# A nanobody against a carrier domain-containing protein from Eubacteriales

The starting design is a nanobody that sits against the helices of its target, a carrier domain-containing protein from Eubacteriales.

Target: MEEKIKKIVQMALEEVNEDADEVIEYGENTALFGKGEGMDSFSFVTLISNIEEQIQEQFGKEVYLVSDQVYEKKYNPFATIGSLEKYIAEQVQEEA

Starting nanobody: EVQLVESGGGLVQPGGSLRLSCAASGRIFDIYVSGWYRQAPGKGRELVAGINSSGRPLGYADSVKGRFTISRDNAKNTLYLQMNSLRPEDTAVYYCAFRERYPLGGRYRYKDYWGQGTLVTVSS

Numbering runs sequentially along each chain, without an antibody scheme. The binder's Val33, Tyr37, Ala97, Arg99, Asp112 and Trp114 surround the target's Phe42. Its CDR2 loop lies over Val45, while CDR3 arginines pair with the target's Glu18, Asp19 and Glu53.

Every effect described here is a computer's judgement of a predicted structure, and neither structures nor outcomes are measured. Each round mutates the parent sequence, the best design so far, and is compared with it.

## CDR3 and the edge of CDR2

True or false: D112F changes predicted binding very little. False; it deteriorates. The binder's Asp112 in CDR3 rests against the target's Phe42. Another aromatic ring might crowd that spot, but the variant has no reliable pose to inspect.

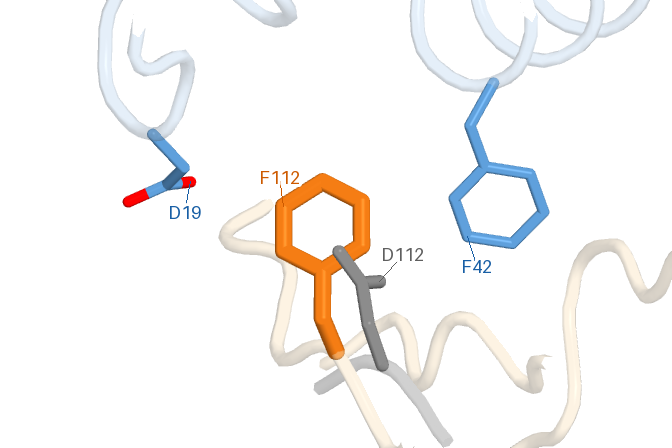
D112F near the target's Asp19 and Phe42, with the old side chain gray, the new one orange and target residues blue. The close-ups each come from a single predicted structure, whose polar contacts are dashed; the discussion ignores those that don't recur across predictions.

Is the Y110N variant expected to bind worse? Yes, worse. Tyr110 in CDR3 lies against the target's Asp19 and Thr46, hydrogen-bonding to Asn50 and, through its backbone, to Asp19. The new pose is uncertain, but asparagine probably covers too little surface.

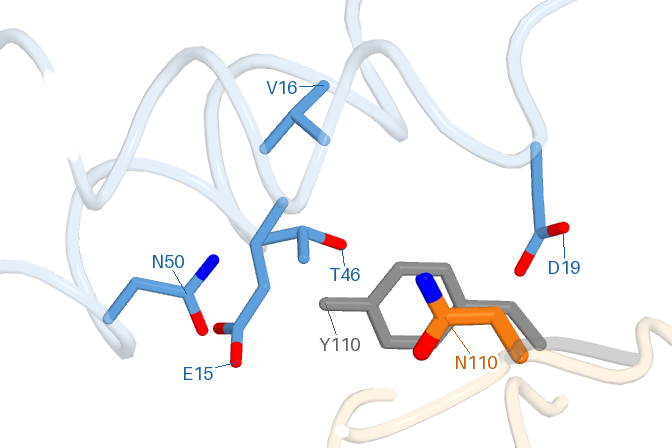
Y110N with the target's Asp19, Thr46 and Asn50.

What, is the predicted effect of R56K? None. Arg56 in CDR2 touches and hydrogen-bonds to the target's Tyr64. Lysine keeps only the packing, suggesting that the bond matters little. The parent stays.

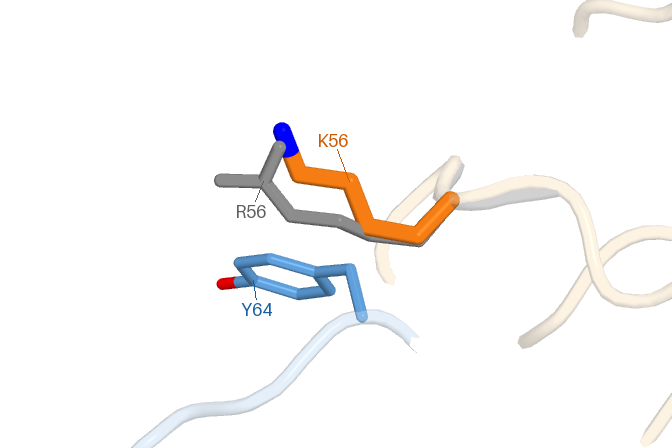
R56K beside the target's Tyr64.

Does R99W help or harm modelled binding? It harms it greatly. Arg99 in CDR3 leans on the target's Phe42 and hydrogen-bonds to Thr46. Rigid, bulky tryptophan may not fit where a flexible chain does, though the model cannot place the variant with confidence.

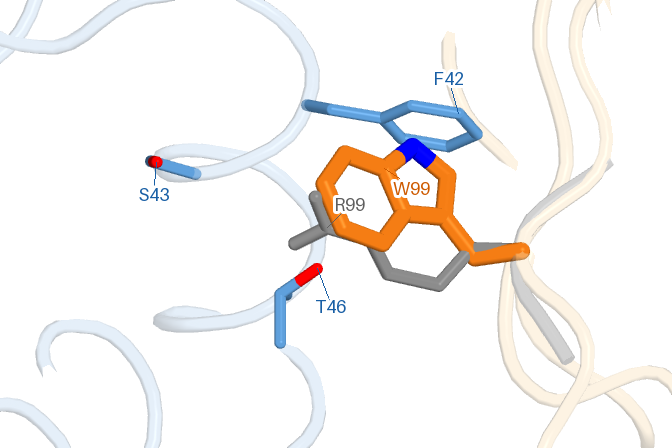
R99W, laid onto the parent's pose, with the target's Phe42, Ser43 and Thr46.

True or false: Y110K leaves predicted binding much as it is. False; it deteriorates sharply, and no dependable pose emerges. A positive charge might seem suited to the target's nearby Asp19, but it apparently cannot replace tyrosine's ring and hydroxyl.

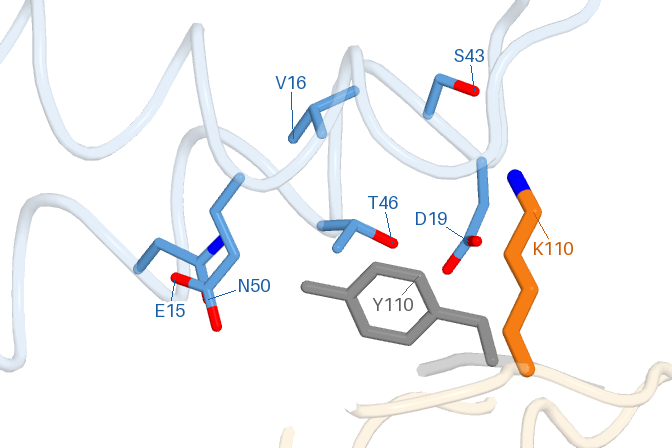
Y110K with the target's Glu15, Asp19, Thr46 and Asn50.

## CDR2 and the helix bearing Val45

Will G50D weaken binding in the model? No, it strengthens it. Gly50 in CDR2 only grazes the target's Val45, whereas aspartate packs against it. Elsewhere, the binder's Arg109 and Tyr110 gain packing on Glu18 and Glu15, while its Tyr32 loses hydrogen bonds to Ser49 and Asn50. Filling a gap may explain the gain, although a charge is an unusual partner for valine. G50D joins the parent sequence.

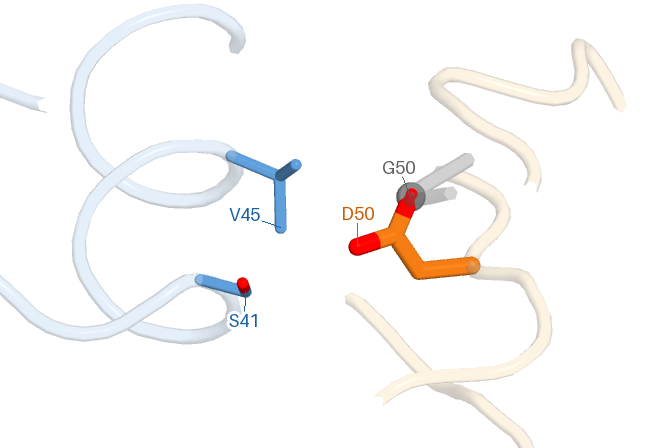
G50D beside the target's Ser41 and Val45.

How would you sum up the computed effect of N52Q? Negligible. Asn52 in CDR2 scarcely reaches the target's Ser49 and Glu52, and the longer glutamine hydrogen-bonds to both. Such bonds may merely replace bonds to water. The mutation is not kept.

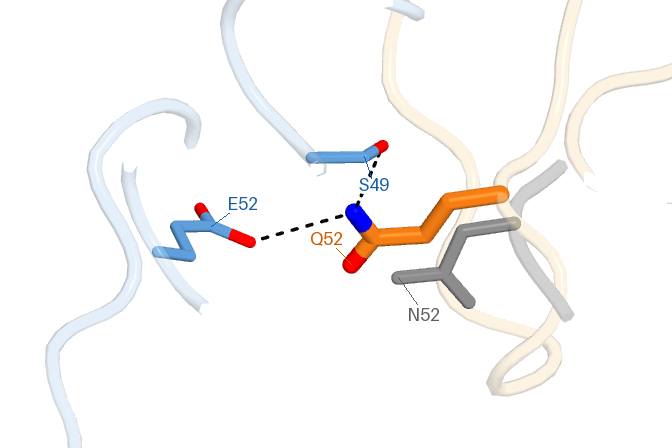
N52Q with the target's Ser49 and Glu52.

Plainly, is G59L predicted to help or harm? It helps. Gly59 in CDR2 has no lasting contact, but leucine reaches the target's Phe33, Phe44 and Val45. Burying this hydrophobic patch is the likely benefit, though some contacts shift elsewhere too. G59L is carried forward.

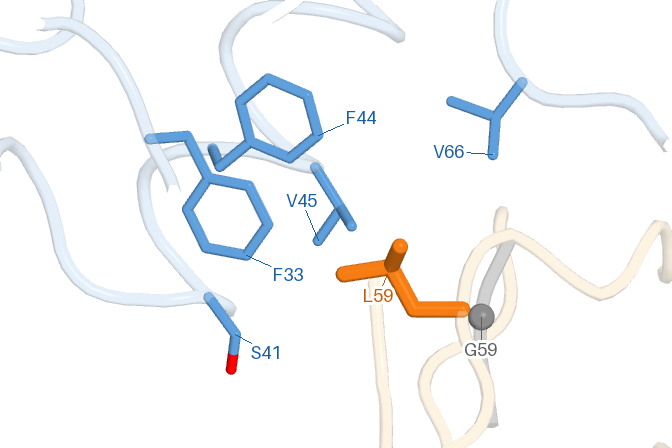
G59L with the target's Phe33, Phe44 and Val45.

## Around Phe42 and Thr46

True or false: A97V with P103Y makes little difference to predicted binding. False; it improves. In CDR3, Val97 touches the target's Phe42 as alanine does, with more hydrophobic bulk, and the binder's Tyr37 regains contact with that residue. Neither proline nor tyrosine at 103 engages the target steadily. A snugger fit around Phe42 is plausible, but neither mutation is tested alone. Both enter the parent sequence.

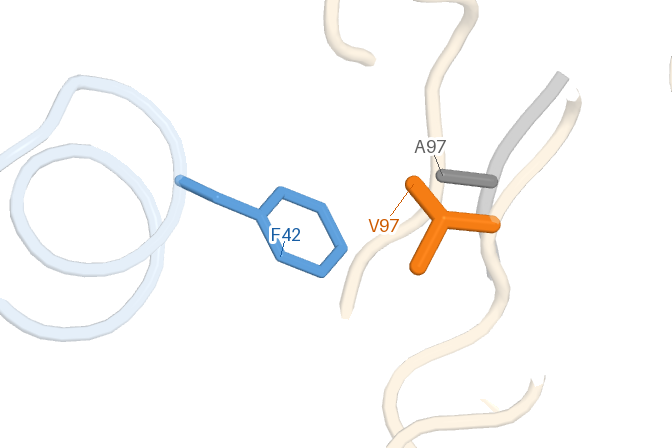
A97V against the target's Phe42.

Should we expect V33F to bind worse? Yes, far worse. Val33 in CDR1 touches the target's Phe42, Val45 and Thr46, and so does phenylalanine, so those contacts do not explain the drop. The ring may be too large, since the binder's Arg99 also loses its packing on Thr46.

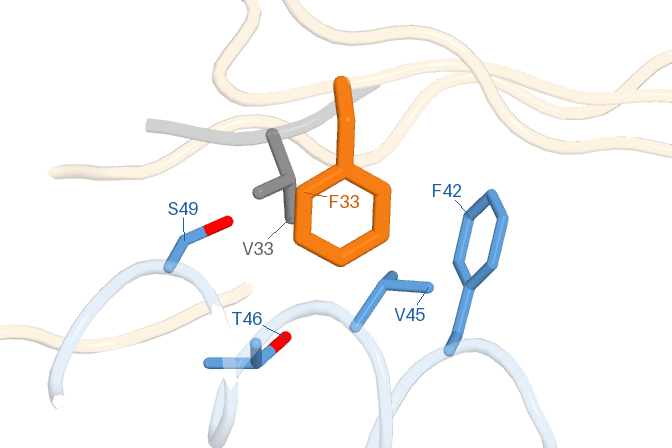
V33F with the target's Phe42, Val45 and Thr46.

Which word describes the predicted result of Y32W with R99Q? Decline. Tyr32 in CDR1 hydrogen-bonds to the target's Glu53 and the backbone of Ser49 and Asn50. Tryptophan packs against Ser49 and Glu53 but makes none of those bonds. Gln99 preserves arginine's contacts with Phe42 and Thr46, though not its charge. Losing the tyrosine hydroxyl is a reasonable suspect, but either mutation could be responsible.

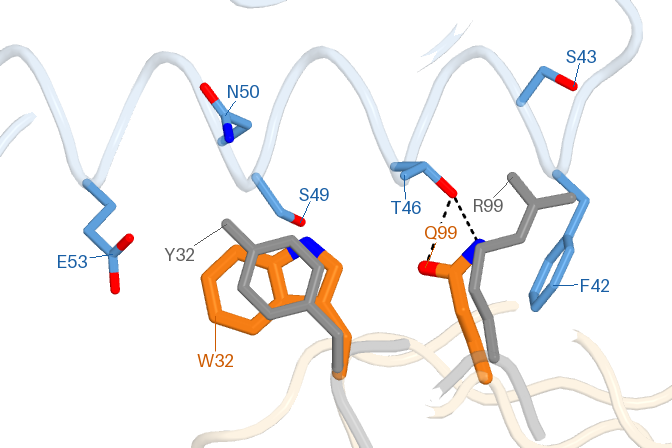
Y32W and R99Q with the target's Phe42, Thr46, Ser49, Asn50 and Glu53.

Is L58R a help or a harm to computed binding? A severe harm. Leu58 in CDR2 lies against the target's Val45. The variant finds no trustworthy pose, perhaps because arginine brings a long, charged chain to a snug nonpolar contact.

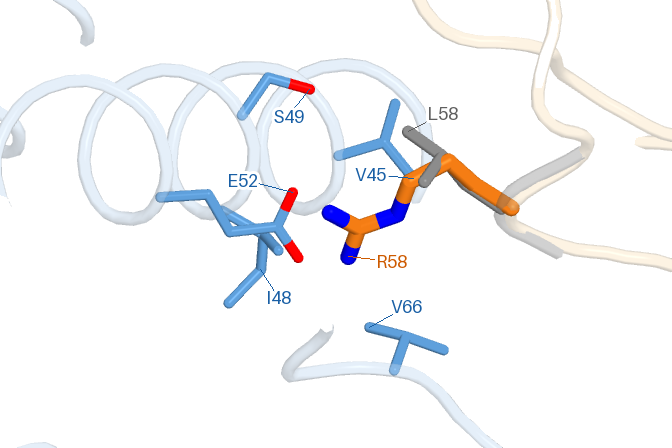
L58R, laid onto the parent's pose, with the target's Val45, Ile48 and Ser49.

## CDR3 and the acidic patch

True or false: L104R hardly alters predicted binding. True. Neither leucine nor arginine at this CDR3 position keeps contact with the target, so the added charge presumably has no partner. The parent is unchanged.

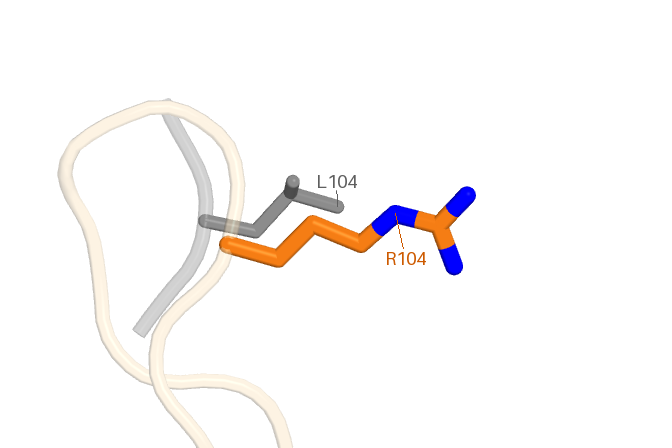
L104R, with no target residue close enough to be drawn.

Does Y108R with Y110H bind worse in the model? Yes, worse. Arg108 trades tyrosine's backbone hydrogen bond to the target's Glu15 for salt bridges with Glu15 and Glu53. His110 keeps the backbone bond to Asp19 but loses the parent's packing on Glu15, Val16 and Thr46. The new charge pairs may not repay that lost packing, although the two effects cannot be separated.

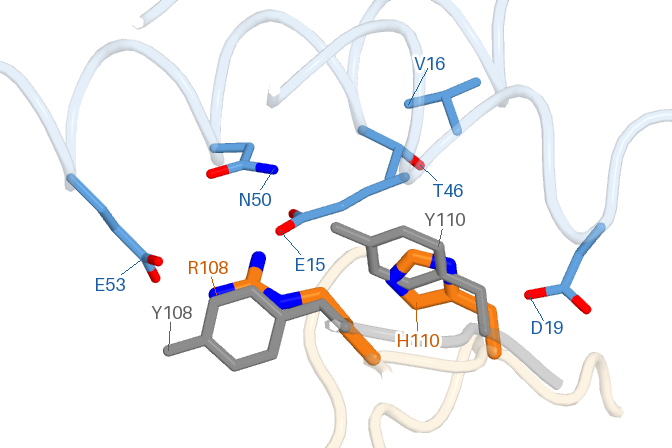
Y108R and Y110H with the target's Glu15, Val16, Asp19, Thr46 and Glu53.

What verdict fits the predicted effect of R99P with Y110F? Collapse. There is no credible pose to examine. Proline removes the arginine side chain that reaches the target's Phe42 and Thr46, and constrains the CDR3 backbone. Phenylalanine keeps the ring at 110 but drops its hydroxyl. Either change could contribute to the large loss.

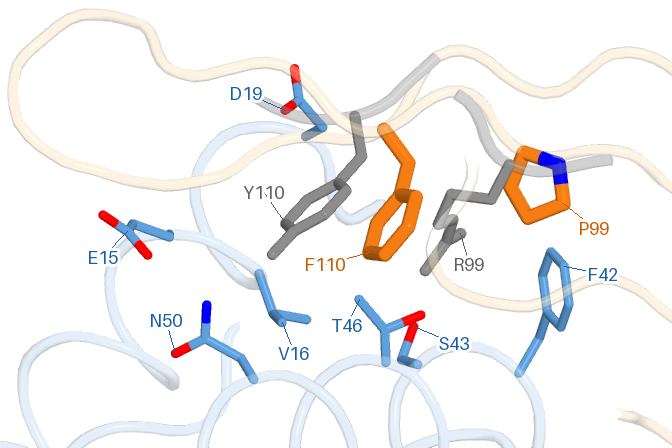
R99P and Y110F, laid onto the parent's pose, with the target's Asp19, Phe42 and Thr46.

Does R109Q help or harm predicted binding? It harms. The binder's Arg109 lies along the target's Glu18 and Asp19 and forms a salt bridge with Asp19. Neutral glutamine only brushes Asp19, and neighbouring CDR3 contacts with Glu15 and Val16 loosen. The charge pair probably helps hold the loop in place.

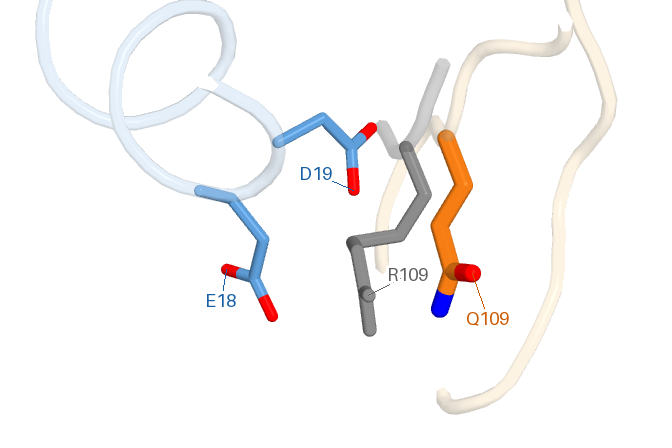
R109Q with the target's Glu18 and Asp19.

## The floor beneath Phe42

True or false: G35P with D112T changes modelled binding very little. False; it deteriorates badly. Gly35 in CDR1 and Asp112 in CDR3 each just skim the target's Phe42 in the parent. Proline could distort the strand beneath that ring, but with two mutations and an unresolved pose, the cause remains open.

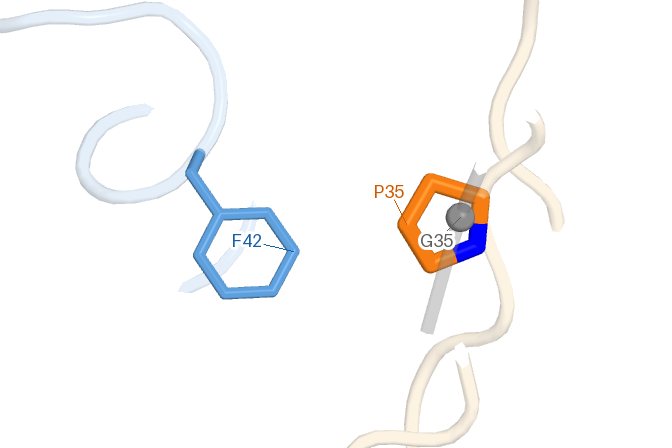
G35P beside the target's Phe42.

## What this target wants

The best design carries G50D, G59L, A97V and P103Y. It is predicted to bind far better than the starting nanobody, with a confidently modelled interface.

Its sequence: EVQLVESGGGLVQPGGSLRLSCAASGRIFDIYVSGWYRQAPGKGRELVADINSSGRPLLYADSVKGRFTISRDNAKNTLYLQMNSLRPEDTAVYYCVFRERYYLGGRYRYKDYWGQGTLVTVSS

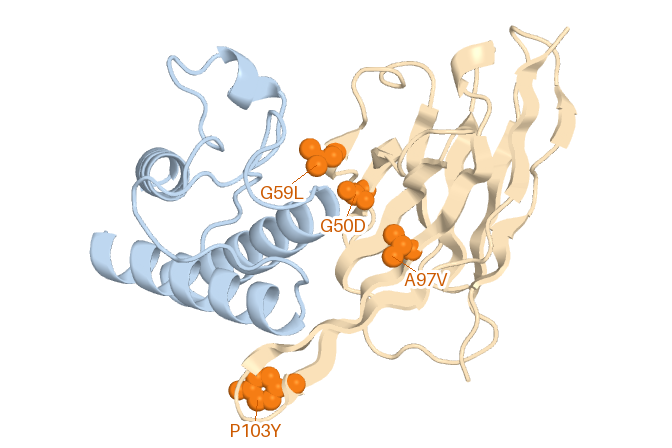
The final complex, with the target pale blue, the binder pale orange and side chains that differ from the start as orange spheres.

The predictions favor close, moderately sized packing on the target's hydrophobic surface. The binder's Val33, Tyr37, Val97 and Arg99 enclose Phe42. Its Asp50 and Leu58 meet Val45, and Leu59 extends the cover to the target's Phe33. Both individually tested gains come from giving a CDR2 glycine a side chain that reaches this surface.

Around that core, they favor keeping the binder's Tyr32 for hydrogen bonds along the helix, Tyr110 for packing on the target's Glu15, Val16 and Thr46, and a positive Arg109 against Asp19. Binder positions 52, 56 and 104 tolerate the changes tried without predicted gain.

They argue against large aromatics at binder positions 33, 99 and 112, arginine at 58, and giving up the ring at 110. Proline near Phe42 is also suspect, though it is tested only alongside other mutations. On this target, an extra hydrogen bond or charge appears to be worth less than a side chain that fits.